# Side-chain substitutions in a nanobody directed at a DUF2087 protein

The target is a DUF2087 domain-containing protein from Oscillospiraceae.

Target sequence: MTAPELSAQEKERILRGAVSSLSPLRLKVLPSKTAKKLVVLEAVAELFYPGETYTQAEVNARLEEIYPDPVTLRRDLVDFHFLCRTSDGARYWRPEPMQK

Starting nanobody, numbered sequentially along the chain: QVQLQESGGGLVQAGGSLRLSCAASGGTSSVLAYGWFRQAPGKEREFVAASIVVLSRAYYADSVRGRFTISRDNAKNTVYLEMNSLKPEDTAVYYCAALEEGVPRLDGVGSYAFWGQGTQVTVSS

Co-folded model of the target and the binder:
């Protein structure tokens, strides 16, 4: 029994089901199933650039363009390590991608 | 219930390499991520690396970035930690852990419901 790794086509299917638009990215739903949510969060994280830092307000403003509940998105992005933050929440950044 | 068993620990000189294995069995289809943690004597268990199963993404603690690599072999249901350029401060018991649905932090000990027994890694100078 192998752990489920999603193919590029499976990820695309999940995204198409969750978005109203891919370019610009707009979510119609944030999936409740964690595996599907992770795919969406991966796509959302691409709106933040490696090597930049953001305040909480700047993160929320970018996420508000994508989904009406930016706080839920921001929390999930941090919880699953798509974004990092200082302990006081003053700064956010996207960790650099690691090779597999 | 997923069960995890680590192997591959041992004694190695500084600058050396080791590969740890974590054999996963049981309900592995429910695992969303595998993590490696370590605990040195007198210290708390700390995050080392994690692999999100459904994504091709790995995350590393800053102290091991560039030296350690987490990987998986789906055919063997095994998670690996390749450790290169080992330092005496890497000496610890290394634990494999599995994370399932609904857990908040990838690098948090409390996020992982299933743990192996640990394997000792000792790096001599």
């Amino acid at each position: 029994m192998t752990a489920p790794e999603l193919s590029a086509q499976e990820k695309e299917r999940i995204l198409r089901g969750a978005v109203s638009s891919l370019s610009p990215l707009r979510l119609k739903v944030l999936p409740s199933k964690t595996a599907k949510k992770l795919v969406v969060l991966e796509a959302v994280a691409e709106l933040f650039y490696p090597g930049e830092t953001y305040t909480q307000a700047e993160v929320n403003a970018r996420l508000e363009e994508i989904y009406p509940d930016p706080v839920t998105l921001r929390r999930d992005l941090v919880d699953f390590h798509f974004l990092c933050r200082t302990s006081d929440g003053a700064r956010y950044w996207r960790p650099e991608p690691m090779q597999k | 219930q997923v069960q995890l068993q680590e192997s591959g620990g041992g004694l190695v000189q500084a600058g050396g390499s080791l590969r740890l294995s974590c054999a996963a069995s049981g309900g592995t289809s429910s695992v969303l991520a595998y993590g490696w943690f370590r605990q040195a004597p007198g210290k708390e268990r700390e995050f080392v690396a994690a692999s999100i199963v459904v994504l091709s993404r790995a995350y590393y603690a800053d102290s091991v970035r560039g030296r350690f690599t987490i990987s998986r072999d789906n055919a063997k249901n095994t998670v690996y930690l390749e450790m290169n350029s080992l330092k005496p401060e890497d000496t610890a018991v290394y634990y494999c852990a599995a994370l399932e649905e609904g857990v908040p932090r990838l690098d948090g000990v409390g996020s992982y419901a299933f743990w192996g027994q640990g394997t000792q890694v000792t790096v001599s100078s």

All structures here are computed models of the complex, and all binding outcomes are predictions drawn from them, not measurements.

## 1. V103A

V103, in the nanobody's CDR3, only grazes target F80. With alanine in its place, predicted affinity is higher, and this candidate becomes the parent sequence. A103 makes little contact itself, but binder I52 now packs against target L38 and binder R105 forms a salt bridge with target D79, while binder R57 leaves target F82. The smaller side chain may let the loop settle more favorably.

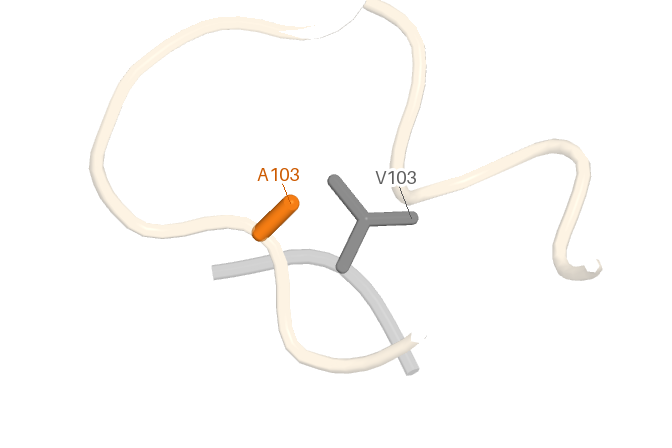
V103A in close-up, with the old side chain gray and the new one orange; target residues, blue in other close-ups, are too distant to be drawn. In every panel, a dashed line is a polar contact in that particular model; the text goes by what most predictions agree on, which may be fewer bonds.

## 2. A58F

A58 in CDR2 lies just within reach of target M98. Phenylalanine leaves predicted affinity essentially unchanged, so the parent sequence is kept. The ring rests on target K100 at the chain terminus, a contact possibly offset by the separation of binder I52 from target L38.

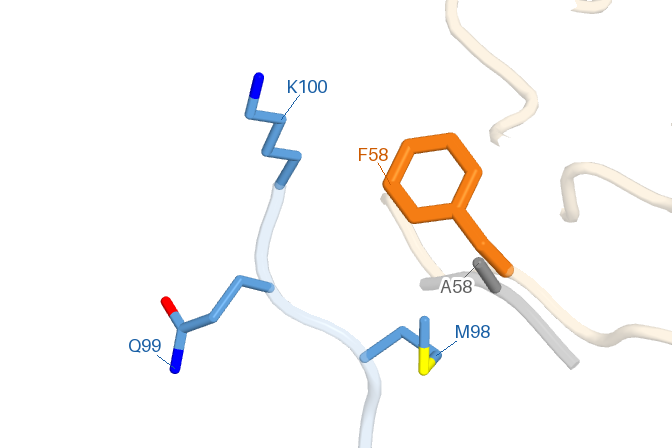
A58F with target M98, Q99 and K100.

## 3. A103I

Binder A103, which brushes target T34 and F80, is replaced by isoleucine. The result is a predicted loss. I103 finds no lasting partner, and contacts shift elsewhere: binder P104 meets target F80, and binder R57 exchanges its packing on target E42 for F82. The added bulk seems to disturb the loop without contributing a contact of its own.

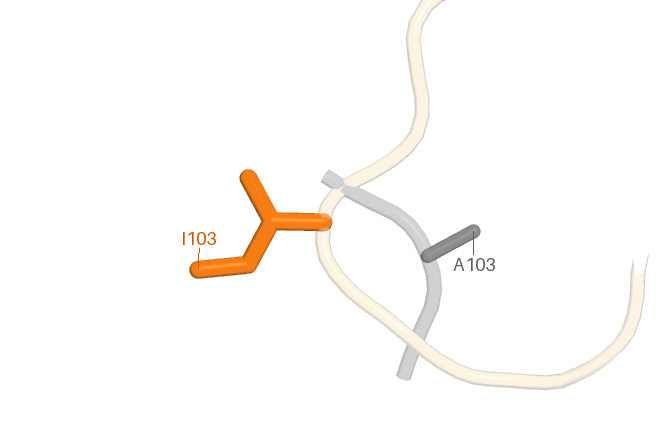
A103I, with no target residue near enough to be drawn.

## 4. Y34F

Y34 in CDR1 makes marginal contact with target T2. Removing its hydroxyl is predicted to be neutral, and the substitution is not retained. F34 packs against T2, but closer contact with this terminal loop apparently adds little.

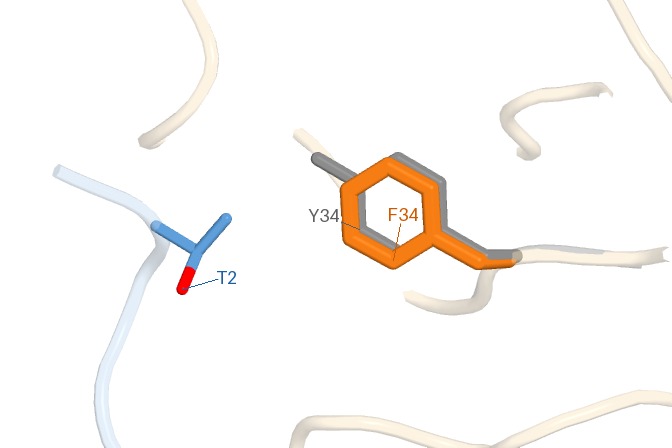
Y34F beside target T2.

## 5. A103T

Threonine replaces binder A103 at its glancing contact with target T34 and F80. This is predicted to destabilize the complex severely, and no reliable binding geometry emerges. Valine, isoleucine and threonine all branch at the β-carbon and all fare worse than alanine, suggesting that the loop accommodates branching poorly here. The contacts do not explain why threonine is so costly.

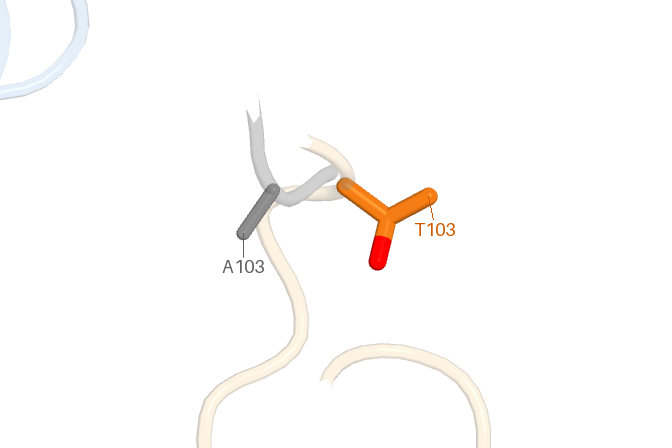
A103T, with no target residue close enough to appear.

## 6. L32Y

L32 in CDR1 packs against target T34. Predicted affinity is lower with tyrosine. Y32 keeps that contact and also reaches target L38 and F80, while binder R57 shifts its packing from target E42 to F82. The broader contact does not account for the loss, although a rigid ring might displace neighboring loops.

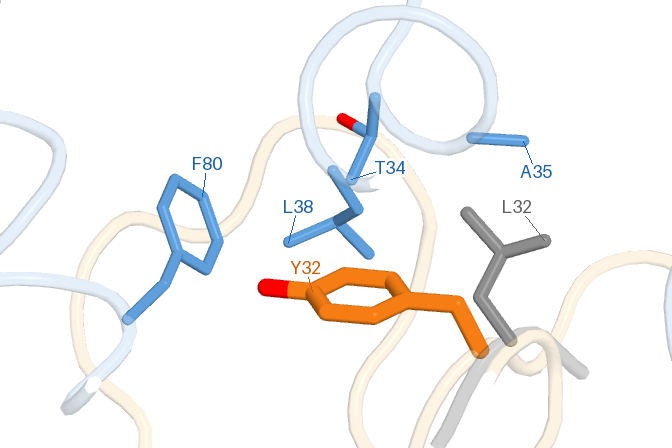
L32Y with target T34, A35, L38 and F80.

## 7. L55F/R105S

L55 in CDR2 sits against target L38, V39, E42 and F82, and R105 in CDR3 pairs with target D79. Together the substitutions give a predicted loss. F55 keeps the leucine's partners and adds target K11, but binder I52 leaves target L38. S105 still touches D79 without forming a salt bridge. Either crowding or the missing charge could be responsible.

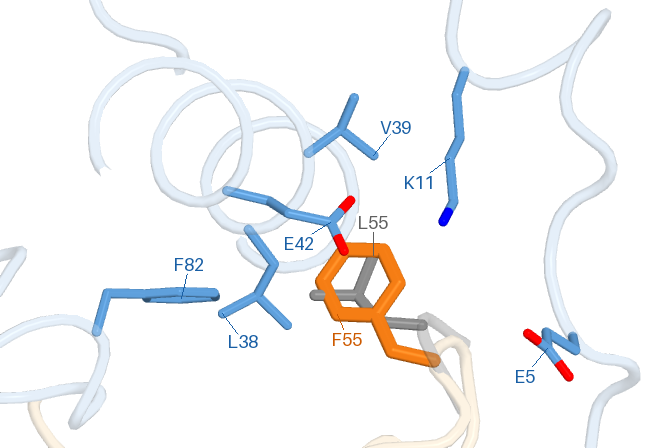
L55F with target E5, K11, L38, V39, E42 and F82.

## 8. V53Q

V53 in CDR2 rests on target A3. Glutamine makes no appreciable difference to predicted affinity, and the parent sequence stands. Q53 only skims the target from T2 to E5, so the valine's packing is probably dispensable.

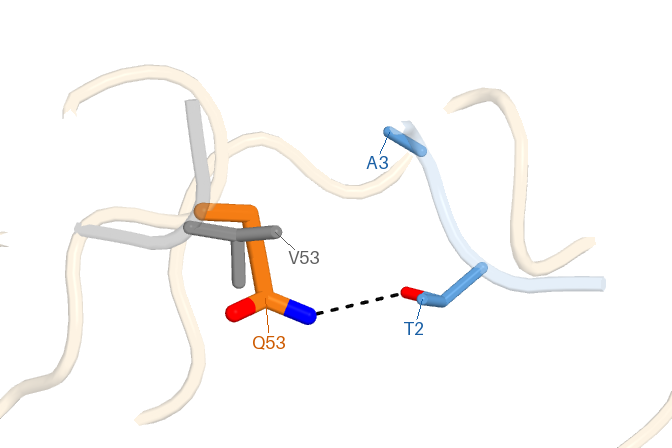
V53Q beside target T2 and A3.

## 9. S56Y/E101P

S56 in CDR2 contacts target E5. E101 in CDR3 packs against target K33 and T34 and hydrogen-bonds to the side chain and backbone of T34. Predicted affinity is far lower for this candidate, which cannot be placed on the target with confidence. Proline removes the carboxylate and restricts the backbone, while tyrosine adds considerable bulk; their effects cannot be separated here.

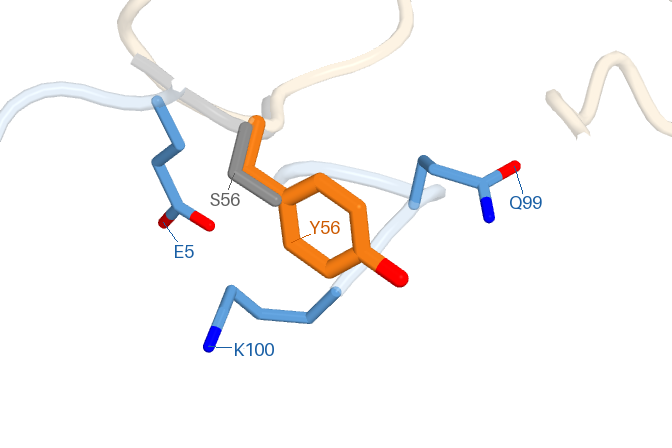
S56Y with target E5, Q99 and K100.

## 10. L99E/A103V

L99 in CDR3 has no persistent target contact, and binder A103 lightly touches target T34 and F80. The pair produces a large predicted loss, with no dependable model of the interface. Restoring valine undoes the earlier gain, but the starting nanobody also carries it and still has a defined interface. This implicates L99E as well, perhaps because the leucine supports the loop from within.

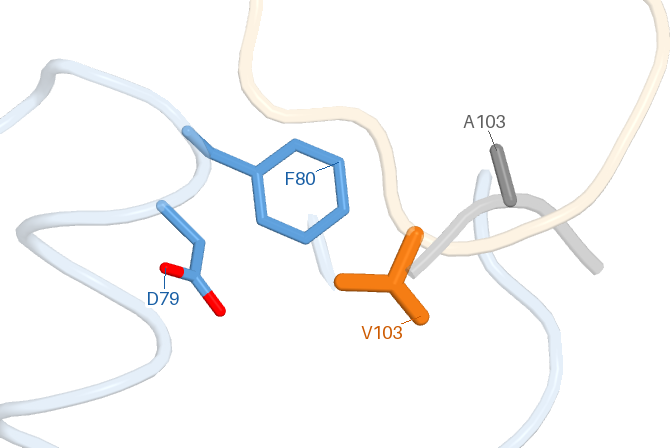
A103V with target D79 and F80.

## 11. E101S

Here binder E101, the hydrogen-bonding partner of target T34, is changed alone. Serine is predicted to destabilize the complex strongly, leaving its geometry uncertain. A short, neutral side chain probably cannot replace a carboxylate that accepts hydrogen bonds at T34 and lies beside the positively charged target K33.

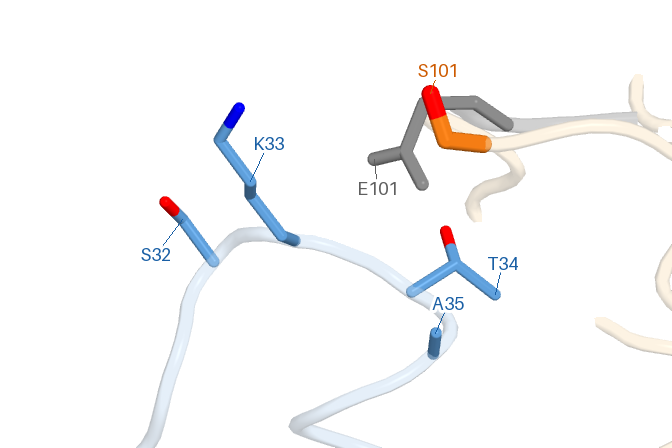
E101S with target S32, K33, T34 and A35.

## 12. P104W/R105L

In CDR3, P104 grazes target D79 and F80, and R105 forms the salt bridge to D79. Predicted affinity falls sharply with these substitutions, and no convincing binding mode remains. The candidate gives up both the proline's backbone constraint and the arginine's charge, placing hydrophobic groups near an acidic residue. Either change could contribute.

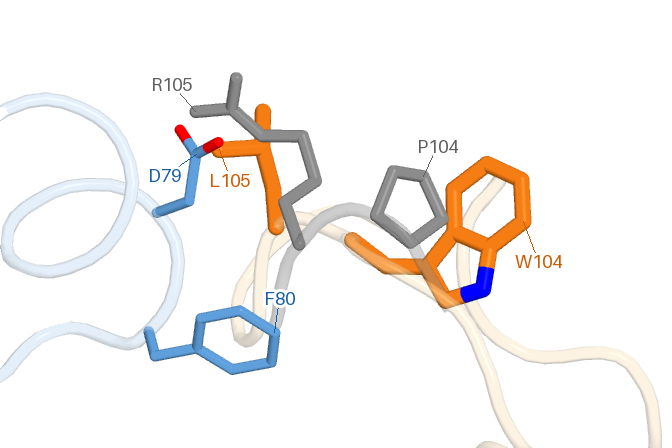
P104W/R105L with target D79 and F80.

## 13. R105K/L106F

Binder R105 pairs with target D79, while binder L106 forms a backbone hydrogen bond with D79 and packs against target F80 and H81. The outcome is a predicted loss, and the modeled interface is unreliable. Preserving the positive charge is thus insufficient in this combination. Lysine may lack the arginine's hydrogen-bonding geometry, or phenylalanine may fit poorly in the leucine's place.

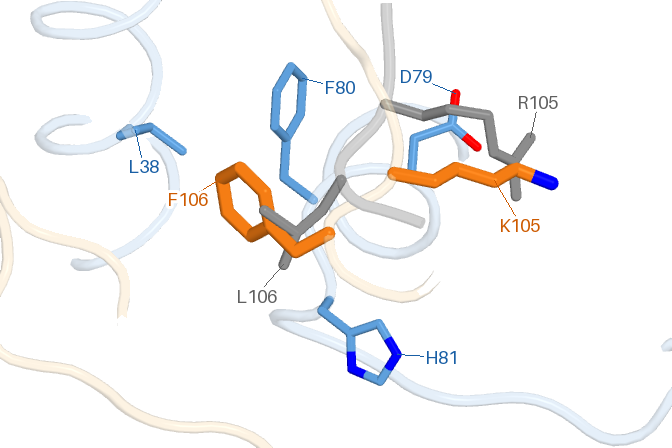
R105K/L106F with target L38, D79, F80 and H81.

## 14. V54I

V54 in CDR2 packs against target L6, and their backbones are hydrogen-bonded. Isoleucine is predicted to stabilize the complex, and the candidate becomes the new parent sequence. I54 preserves both interactions and extends to target A35 and L38. Binder L32 and E101 also gain contact with A35. The extra carbon appears to fill hydrophobic space between the target's N-terminal segment and the adjacent helix.

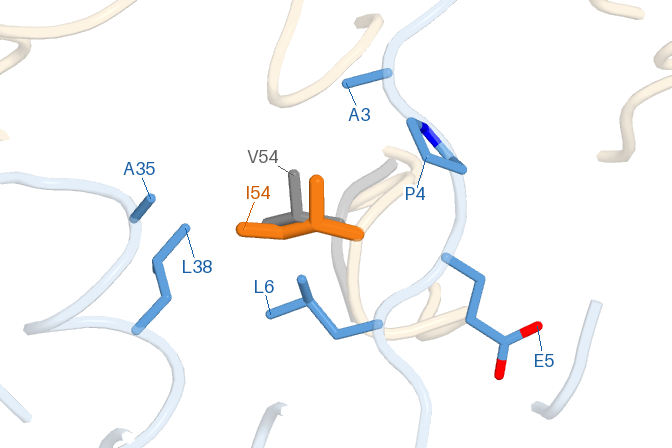
V54I with target A3, P4, E5, L6, A35 and L38.

## 15. Y59V/E101D

Y59 in CDR2 spreads over target H81, F82, P95 and P97. Binder E101 packs against target K33 and T34 and hydrogen-bonds to T34 and the A35 backbone. Shortening both side chains yields a large predicted gain, and both substitutions enter the parent sequence.

V59 retains only H81, while D101 keeps the K33 contact and the hydrogen bonds to T34. Binder R57 gives up its salt bridge with target E42, instead packing on target F82 and hydrogen-bonding to the H81 backbone. Valine may make room for this rearrangement, and aspartate may hold CDR3 closer to the target, but neither substitution is tested alone.

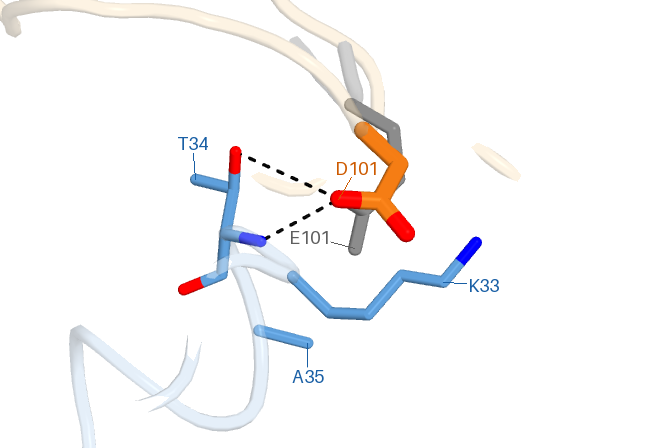
E101D with target K33, T34 and A35.

## 16. L55S/A58E

Binder L55 occupies the patch formed by target L38, V39, E42 and F82, whereas binder A58 scarcely reaches target M98. Predicted affinity is much lower with this pair. S55 loses the patch and only brushes target E5 and K11, and E58 has no stable partner. Binder F47, I52 and S56 also lose contacts. Removing the leucine's hydrophobic packing is a likely cause, although the added charge may contribute.

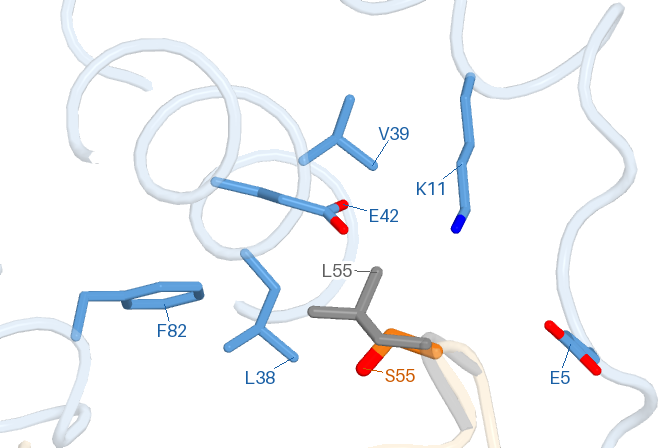
L55S with target E5, K11, L38, V39, E42 and F82.

## The resulting design and the target's preferences

The best design carries V54I/Y59V/E101D/V103A. Its predicted affinity is far higher than that of the starting nanobody, and its interface is modeled with confidence.

Final sequence: QVQLQESGGGLVQAGGSLRLSCAASGGTSSVLAYGWFRQAPGKEREFVAASIVILSRAVYADSVRGRFTISRDNAKNTVYLEMNSLKPEDTAVYYCAALEDGAPRLDGVGSYAFWGQGTQVTVSS

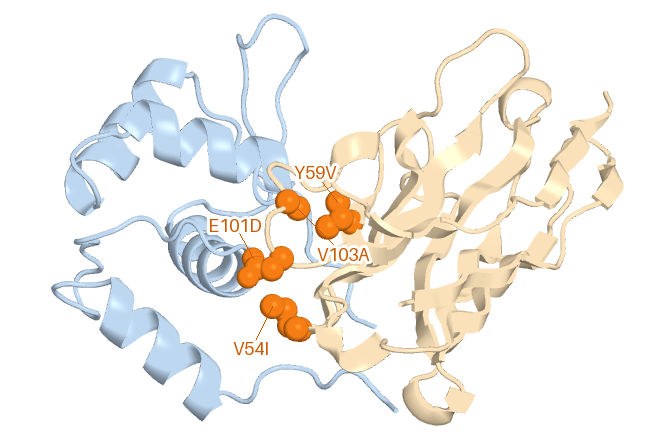
The final complex, with the target pale blue, the nanobody pale orange and the substituted side chains as orange spheres.

The predictions favor aliphatic side chains in CDR2 against the target's hydrophobic surface: I54 on target L6, A35 and L38, and L55 on target L38, V39 and F82. In CDR3 they favor a carboxylate at binder position 101, beside target K33 and T34, with aspartate performing best in combination with V59. Position 103 is best occupied by alanine, whose backbone joins that of binder G102 in hydrogen bonding to T34. Binder R105 and L106 hold the target's D79–H81 segment through a salt bridge, a backbone hydrogen bond and packing, and appear worth preserving, although they are only varied in paired substitutions.

The models argue against β-branching at binder position 103, tyrosine at 32, loss of the acid at 101 and, less directly, a small polar residue at 55 or a charge at 99. Single substitutions at binder positions 34, 53 and 58, facing the target's termini, bring no predicted benefit. Additional contact alone is a poor guide: the predicted gains come from modest changes in side-chain size that preserve the central hydrophobic packing and the hydrogen bonds to target L6, T34 and D79.